The surface this nanobody covers on an alphaproteobacterial acyl-CoA thioesterase is a helix bearing glutamates and arginines, next to strands rich in valine and tryptophan. All structures and outcomes here are computed predictions rather than measurements, and real binding may differ.

Target sequence: MSEAPVAQFWFAATALPEHIDELGHVNNKVYVAWAEEAGVRHWRAFATPAEQAQYVWVAARFEMDFLRETKLGETLRVETWLGELRGAHFDRHVRILGADGKERARAKTTWALLDAVKRRPARVPIELAERFARTVC

Starting nanobody: EVQLVESGGGLVQPGGSLRLSCAASGFTISSYEMSWVRQAPGKGLEWVSYIFPSYGTTNYADSVKGRFTISRDNSKNTLYLQMNSLRAEDTASYYCARGGPFVIGFAVWGQGTLVTVSS

In silico complex, binder last:
Amino acid sequence: MSEAPVAQFWFAATALPEHIDELGHVNNKVYVAWAEEAGVRHWRAFATPAEQAQYVWVAARFEMDFLRETKLGETLRVETWLGELRGAHFDRHVRILGADGKERARAKTTWALLDAVKRRPARVPIELAERFARTVC
Amino acid sequence: EVQLVESGGGLVQPGGSLRLSCAASGFTISSYEMSWVRQAPGKGLEWVSYIFPSYGTTNYADSVKGRFTISRDNSKNTLYLQMNSLRAEDTASYYCARGGPFVIGFAVWGQGTLVTVSS
Repeated sequence: MSEAPVAQFWFAATALPEHIDELGHVNNKVYVAWAEEAGVRHWRAFATPAEQAQYVWVAARFEMDFLRETKLGETLRVETWLGELRGAHFDRHVRILGADGKERARAKTTWALLDAVKRRPARVPIELAERFARTVC
Repeated sequence: EVQLVESGGGLVQPGGSLRLSCAASGFTISSYEMSWVRQAPGKGLEWVSYIFPSYGTTNYADSVKGRFTISRDNSKNTLYLQMNSLRAEDTASYYCARGGPFVIGFAVWGQGTLVTVSS
């Protein structure tokens, strides 16, 4: 009951002609691209200029379920929230909803923080972790 | 070797236009998330725009939305930033940066090109 996830960040997307495959639906690769964009947008909204210069996240695992078709011209809501922090790793969840509120796709991804200068894993700083814990809604 | 080289900066009057280019080598630009980032004198970095590789969107900072357009020419392996209706506050060094796929953040940077908007 309290387990319904609350999106910490979201953005709207539209199914455009270039997204449509030969079967007349949004190509599965497009959902992957939207899930990656959710992480990019969320990071840029949360991270300070110094953190953006110092840190890079690299995917360690990317899992996605493709649940429902999307047709040309449909509007989607791409929602994301952070899961468990474990040292240098964060889980990121994404769900992509149609205007009808039904899931088109769902992702669970795991990201490692790297120090961009040293090019090696970095422990997530406590100040950054505290901002990640903040609930948007 | 992966390299990004920006060009096209210069002096321009307010209200003018300028197009920046970023020539990429050592990788295929269409396979990566590409961004423009700027740094005004004495200020921190400001993300300006990005373009995602395949099927991806473009996006813009509020400060440039409606005035700037990011694009790429895959045959030339080059990223562009068309800047219209330039203002004094657009004065900055502009950098091309590479992110994804499967990377969040700016993993590779160019040397920058200076844009000065002045009467």

Each chain is numbered sequentially, not by an antibody scheme. Every variant is made by mutating the binder, starting from the best design so far.

Suppose someone swaps in F102Y+F106Y+A107L in CDR3, where Phe102 touches the target's Glu36, Ala59 and Phe62, Phe106 rests against its Arg44, and Ala107 has no steady partner. Is that an upgrade?

Yes, a predicted upgrade, and all three are carried forward. Tyr102 keeps its backbone hydrogen bonds, Tyr106 hydrogen-bonds to target Arg44, and Leu107 reaches target Val56, Leu114, Ala116 and Arg119. Covering this largely nonpolar patch plausibly helps, though no single mutation can be credited.

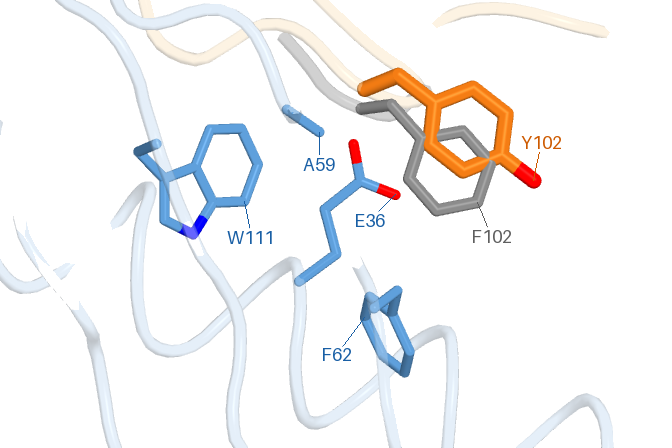
F102Y, with the old side chain gray, the new one orange, and target Glu36, Ala59 and Phe62 blue. Each close-up shows one of several predicted models, with close polar atoms joined by dashes; the text counts only contacts that most of the models share.

Binder Val103 only grazes the target, while Ile104 sits among target Gly39, Val40, Trp43, Trp57 and Trp111, pairing backbones with Trp57. Is V103F+I104P harmful or helpful to the complex?

Very harmful, the prediction says, and no reliable binding arrangement emerges. Proline lacks an amide hydrogen and may break the backbone pairing, although Phe103 could also contribute.

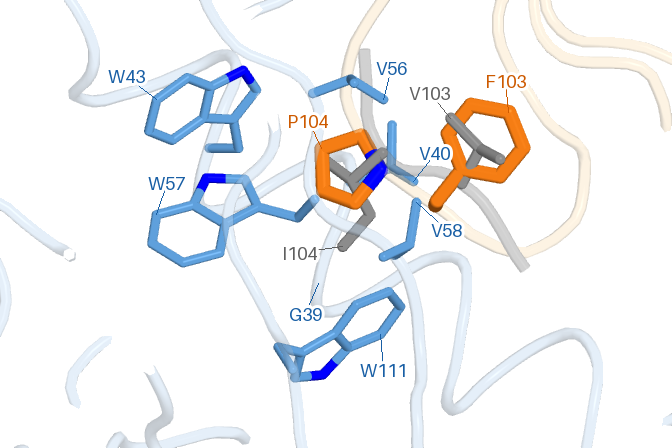
V103F+I104P beside target Trp43, Val56, Trp57 and Trp111.

Would N59S+P101D, replacing residues that lightly touch target Arg41 and Glu36 respectively, bind more weakly or more strongly?

Much more weakly, by prediction. Ser59 has no steady contact, and Asp101 still just brushes Glu36. Repulsion between these two acids is one possible cause.

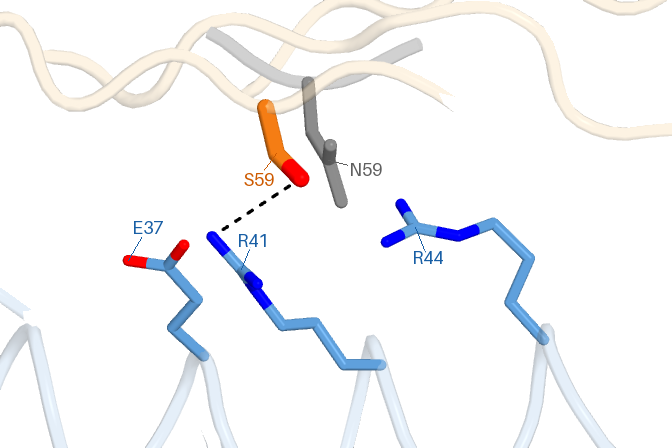
N59S near target Glu37, Arg41 and Arg44.

Is the I104F variant, which changes the residue lodged between the target's helix and its Trp57 and Trp111, a stronger binder than the best design so far?

No, it is predicted to be far weaker. Phe104 keeps the same partners, but binder Leu45 loses target Ala53 and binder Leu107 loses target Leu114. The ring may be too large for the pocket, shifting the nanobody.

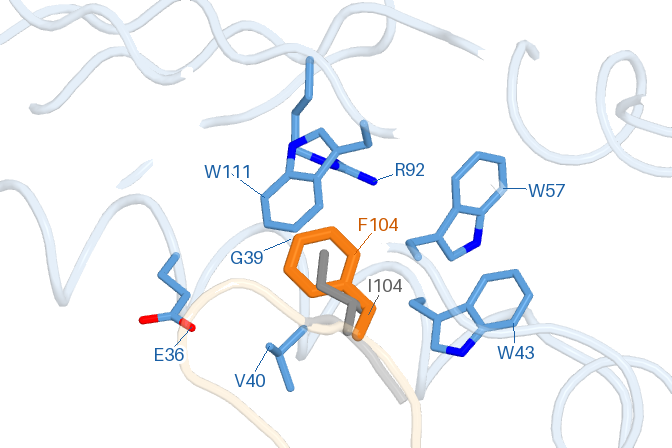
I104F among target Val40, Trp43, Trp57 and Trp111.

Binder Tyr50 hydrogen-bonds to target Glu37 and Arg41, which binder Thr57 skims, and Tyr102 holds target Glu36 and Ala59 through its backbone. Would swapping in Y50R+T57Y+Y102I be an upgrade?

No, a large computed downgrade, with no trustworthy placement of the binder. Arg50 may be repelled by the target's Arg41 and Arg44, but the three effects cannot be separated.

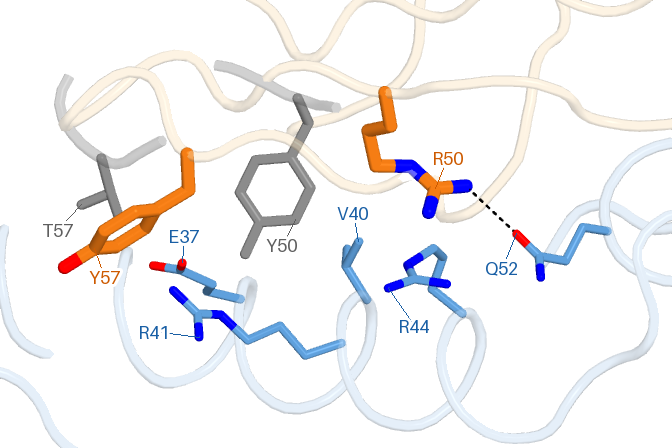
Y50R+T57Y with target Glu37, Val40, Arg41 and Arg44.

Is E33L+Y102N harmful or helpful, given that Glu33 in CDR1 forms a salt bridge with target Arg44 and Tyr102 lies against target Ala59?

It is expected to be very harmful, and the complex becomes uncertain. Leucine cannot balance the arginine's charge, and asparagine offers less nonpolar surface, so either could matter.

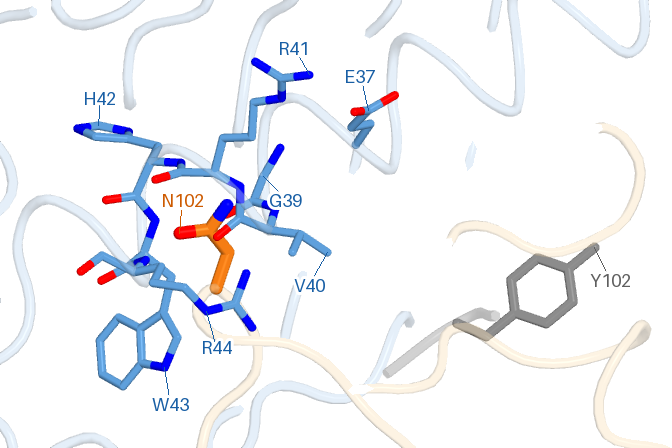
Y102N, overlaid on the earlier design's pose, with target Glu37, Val40, Arg41 and Arg44.

Would Y106G, at the residue that hydrogen-bonds to target Arg44, weaken or strengthen binding?

Predicted binding weakens greatly, leaving no dependable pose. Since the starting design docks with phenylalanine here, lost bulk and a looser loop probably matter beyond the hydrogen bond itself.

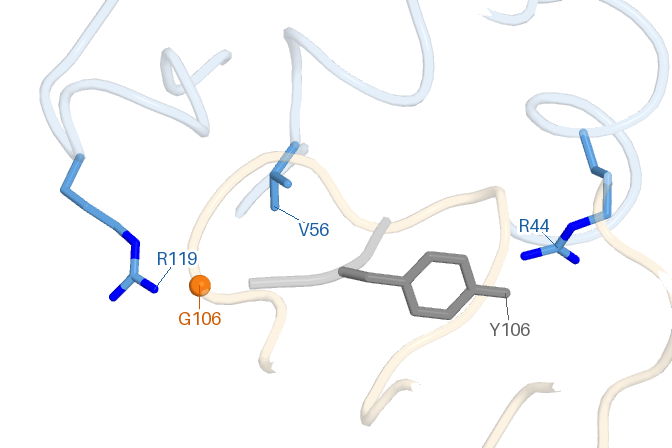
Y106G, overlaid on the earlier design's pose, with target Arg44, Val56 and Arg119.

Binder Val103 makes glancing contact with target Glu36, Val56, Trp57 and Trp111. Is the V103Y variant a stronger binder?

No, it is modelled as weaker. Tyr103 presses against target Val56 and Val58, and binder Tyr106 against Arg44, while binder Tyr50 stops packing against target Glu37. The ring may gain its contacts at a cost to the surrounding fit.

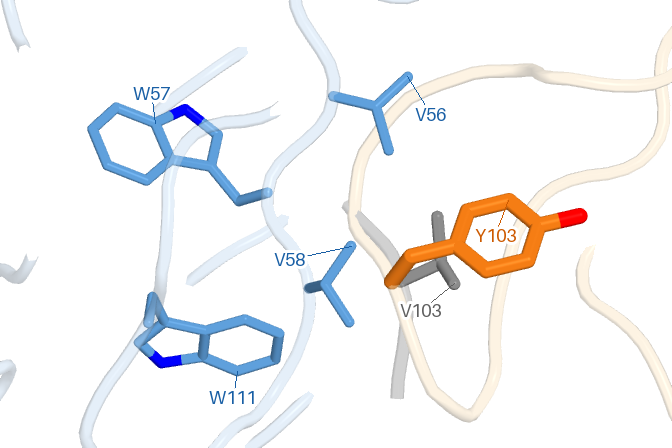
V103Y beside target Val56, Trp57 and Val58.

Suppose P101F+Y102F+Y106L goes in, where Pro101 grazes target Glu36, Tyr102 meets Glu36 and Ala59, and Tyr106 bonds to target Arg44. Is that an upgrade?

No, a steep predicted downgrade. Phe101 still only grazes Glu36, and Phe102 adds target Val32 and Phe62, but Leu106 scarcely reaches Arg44. Binder Tyr50 also loses its hydrogen bonds, so the polar losses may outweigh the added packing.

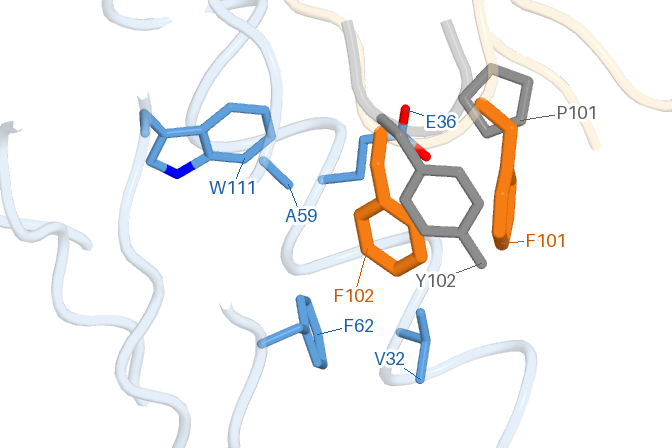
P101F+Y102F with target Val32, Glu36, Ala59 and Phe62.

Tyr50 in CDR2 lies across target Glu37, Val40 and Arg41, hydrogen-bonding to both charged residues. Is Y50D harmful or helpful?

Helpful, according to the prediction, and it is kept. Asp50 trades those contacts for a salt bridge with target Arg44, alongside binder Glu33. A second negative charge at this arginine seems worth more than the ring's contacts.

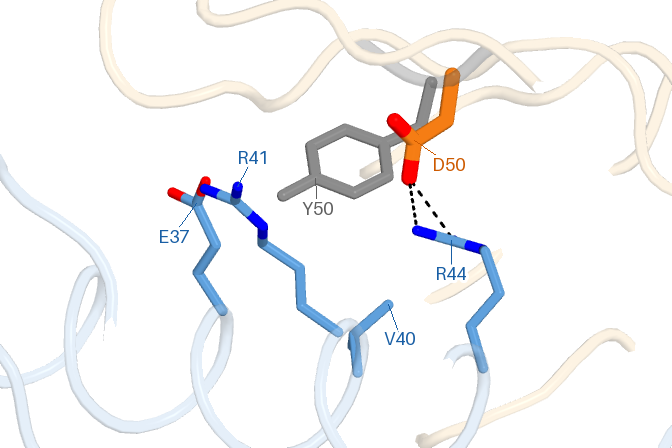
Y50D with target Glu37, Val40, Arg41 and Arg44.

With binder Val103 now skimming target Val40, Val56, Trp57 and Trp111, would the V103I variant bind more weakly or more strongly?

Probably neither, as predicted binding is roughly equal, and valine stays. Ile103 remains loosely in touch with the last three, so its extra carbon apparently buries little.

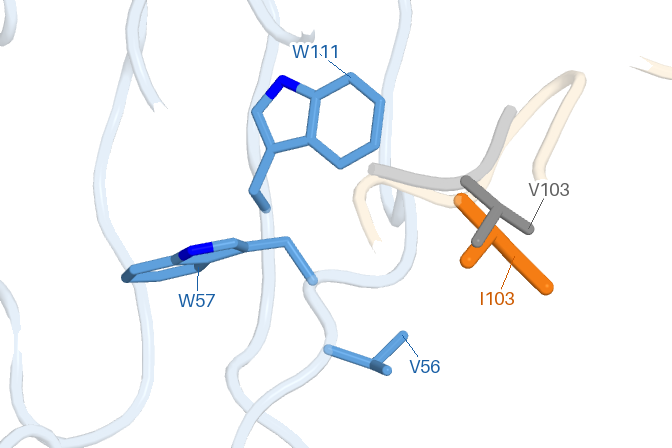
V103I near target Val56, Trp57 and Trp111.

Does E33Q+P101F, changing a salt-bridge partner of target Arg44 and the proline that brushes target Glu36, make a stronger binder?

No, a weaker one is predicted. Phe101 gains target Val32 and a backbone hydrogen bond to Glu36, but Gln33 gives up Arg44, and binder Tyr102 and Tyr106 lose hydrogen bonds to Glu36 and Arg44 respectively. Disrupting the network around the arginine is a plausible cause, though neither mutation is tested alone.

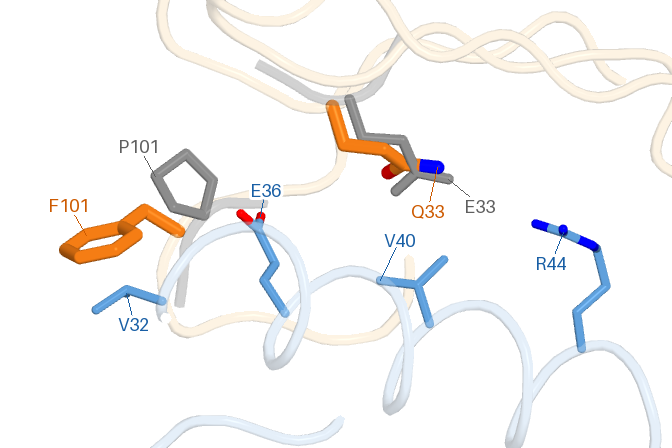
E33Q+P101F with target Val32, Glu36, Val40 and Arg44.

Suppose someone makes T57S+V103I, where Thr57 rests on target Glu37 and Val103 skims the target's valines and tryptophans. Is that an upgrade?

Yes, a computed upgrade, and both are carried forward. Ser57 hydrogen-bonds to Glu37 and Ile103 keeps its light contacts, although binder Tyr102 loses its backbone bond to target Glu36. Because V103I alone is neutral, the gain probably comes from serine, alone or in combination.

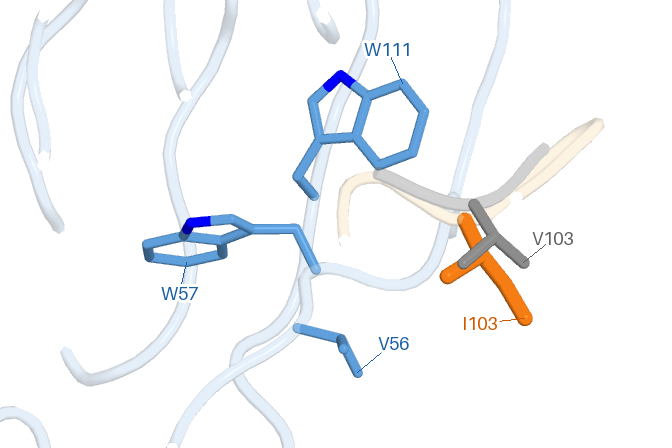
V103I, made together with T57S, beside target Val56, Trp57 and Trp111.

Is G105N, at a CDR3 glycine that just reaches target Val56, harmful or helpful?

Severely harmful in the model, which cannot place the binder with confidence. The loop may need glycine's small size or unusual backbone angles here.

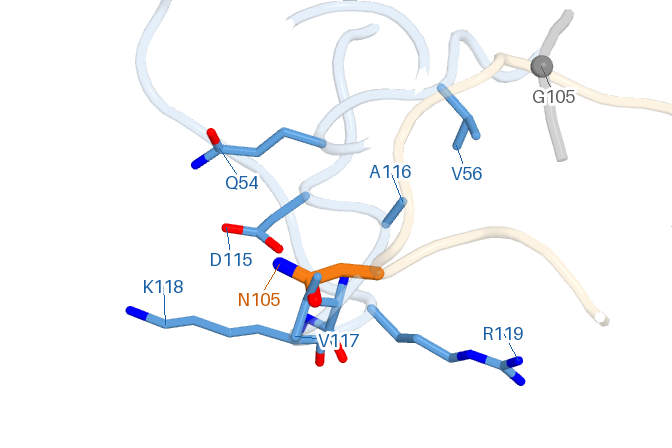
G105N, overlaid on the earlier design's pose, with target Val56, Ala116 and Arg119.

Binder Ser35 faintly contacts target Arg44, and Tyr55 covers target Glu18, His19, Lys29 and Val30. Would S35A+Y55V bind more weakly or more strongly?

Neither, by prediction, and the pair is not adopted. Ala35 has no steady partner, while Val55 retains His19 and Val30, which may be all the packing this patch needs.

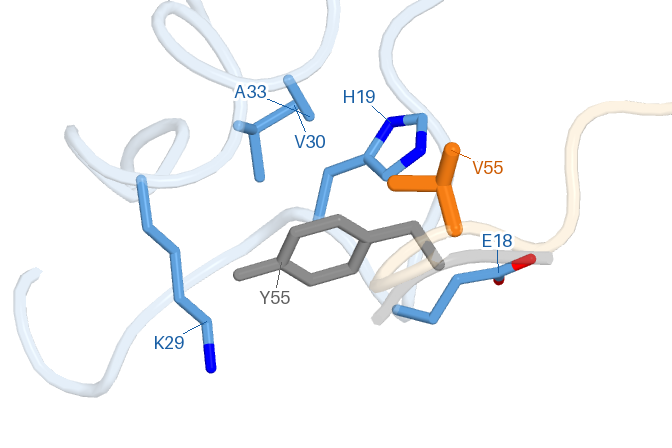
Y55V against target Glu18, His19, Lys29 and Val30.

Binder Tyr102 leans on target Ala59 and pairs with its backbone. Is the Y102M variant a stronger binder?

No, it is predicted to be equivalent, so tyrosine stays. Met102 keeps Ala59, adds target Glu36 and Phe62, and restores the backbone bond to Glu36. The contacts do not explain why this brings no gain.

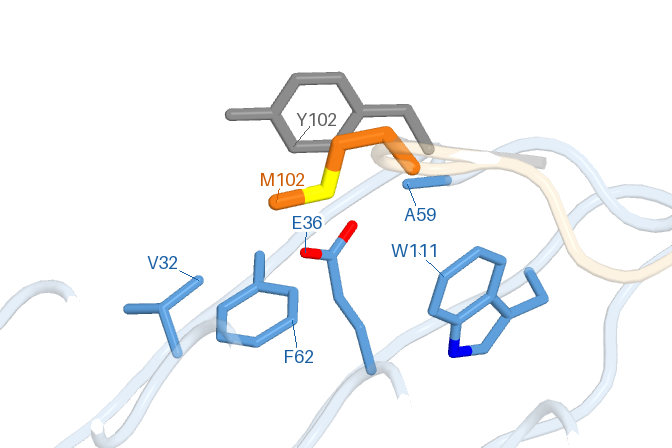
Y102M with target Glu36, Ala59 and Phe62.

The best design overall carries Y50D+T57S+F102Y+V103I+F106Y+A107L. It is predicted to bind far better than the starting nanobody, with a confidently modelled interface.

Final sequence: EVQLVESGGGLVQPGGSLRLSCAASGFTISSYEMSWVRQAPGKGLEWVSDIFPSYGSTNYADSVKGRFTISRDNSKNTLYLQMNSLRAEDTASYYCARGGPYIIGYLVWGQGTLVTVSS

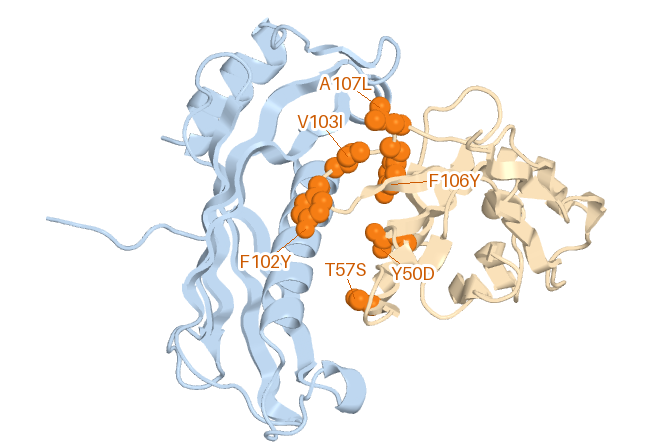
The final complex, with the target pale blue, the binder pale orange and the mutated side chains as orange spheres.

What does this target want from a binder?

The predictions favor surrounding target Arg44 with acids at binder positions 33 and 50, a tyrosine at 106 and the framework's Trp47. Small polar residues at 57 and 59 supply hydrogen bonds to target Glu37 and Arg41, while binder Phe52 rests on the same helix. In CDR3, they favor isoleucine at 104 for the tryptophan-lined pocket, glycine at 105, and leucine at 107 for the patch around target Leu114, with the backbones of 102 and 104 paired to target Ala59 and Trp57.

There is some freedom at binder positions 55 (tyrosine or valine), 102 (tyrosine or methionine) and 103 (valine or isoleucine). The predictions argue against aromatic rings at 103 or 104, enlarging Gly105 and stripping the side chain from 106. On the less direct evidence of combined mutations, they also disfavor losing the acid at 33, putting a positive charge at 50, replacing Pro101 and introducing proline at 104.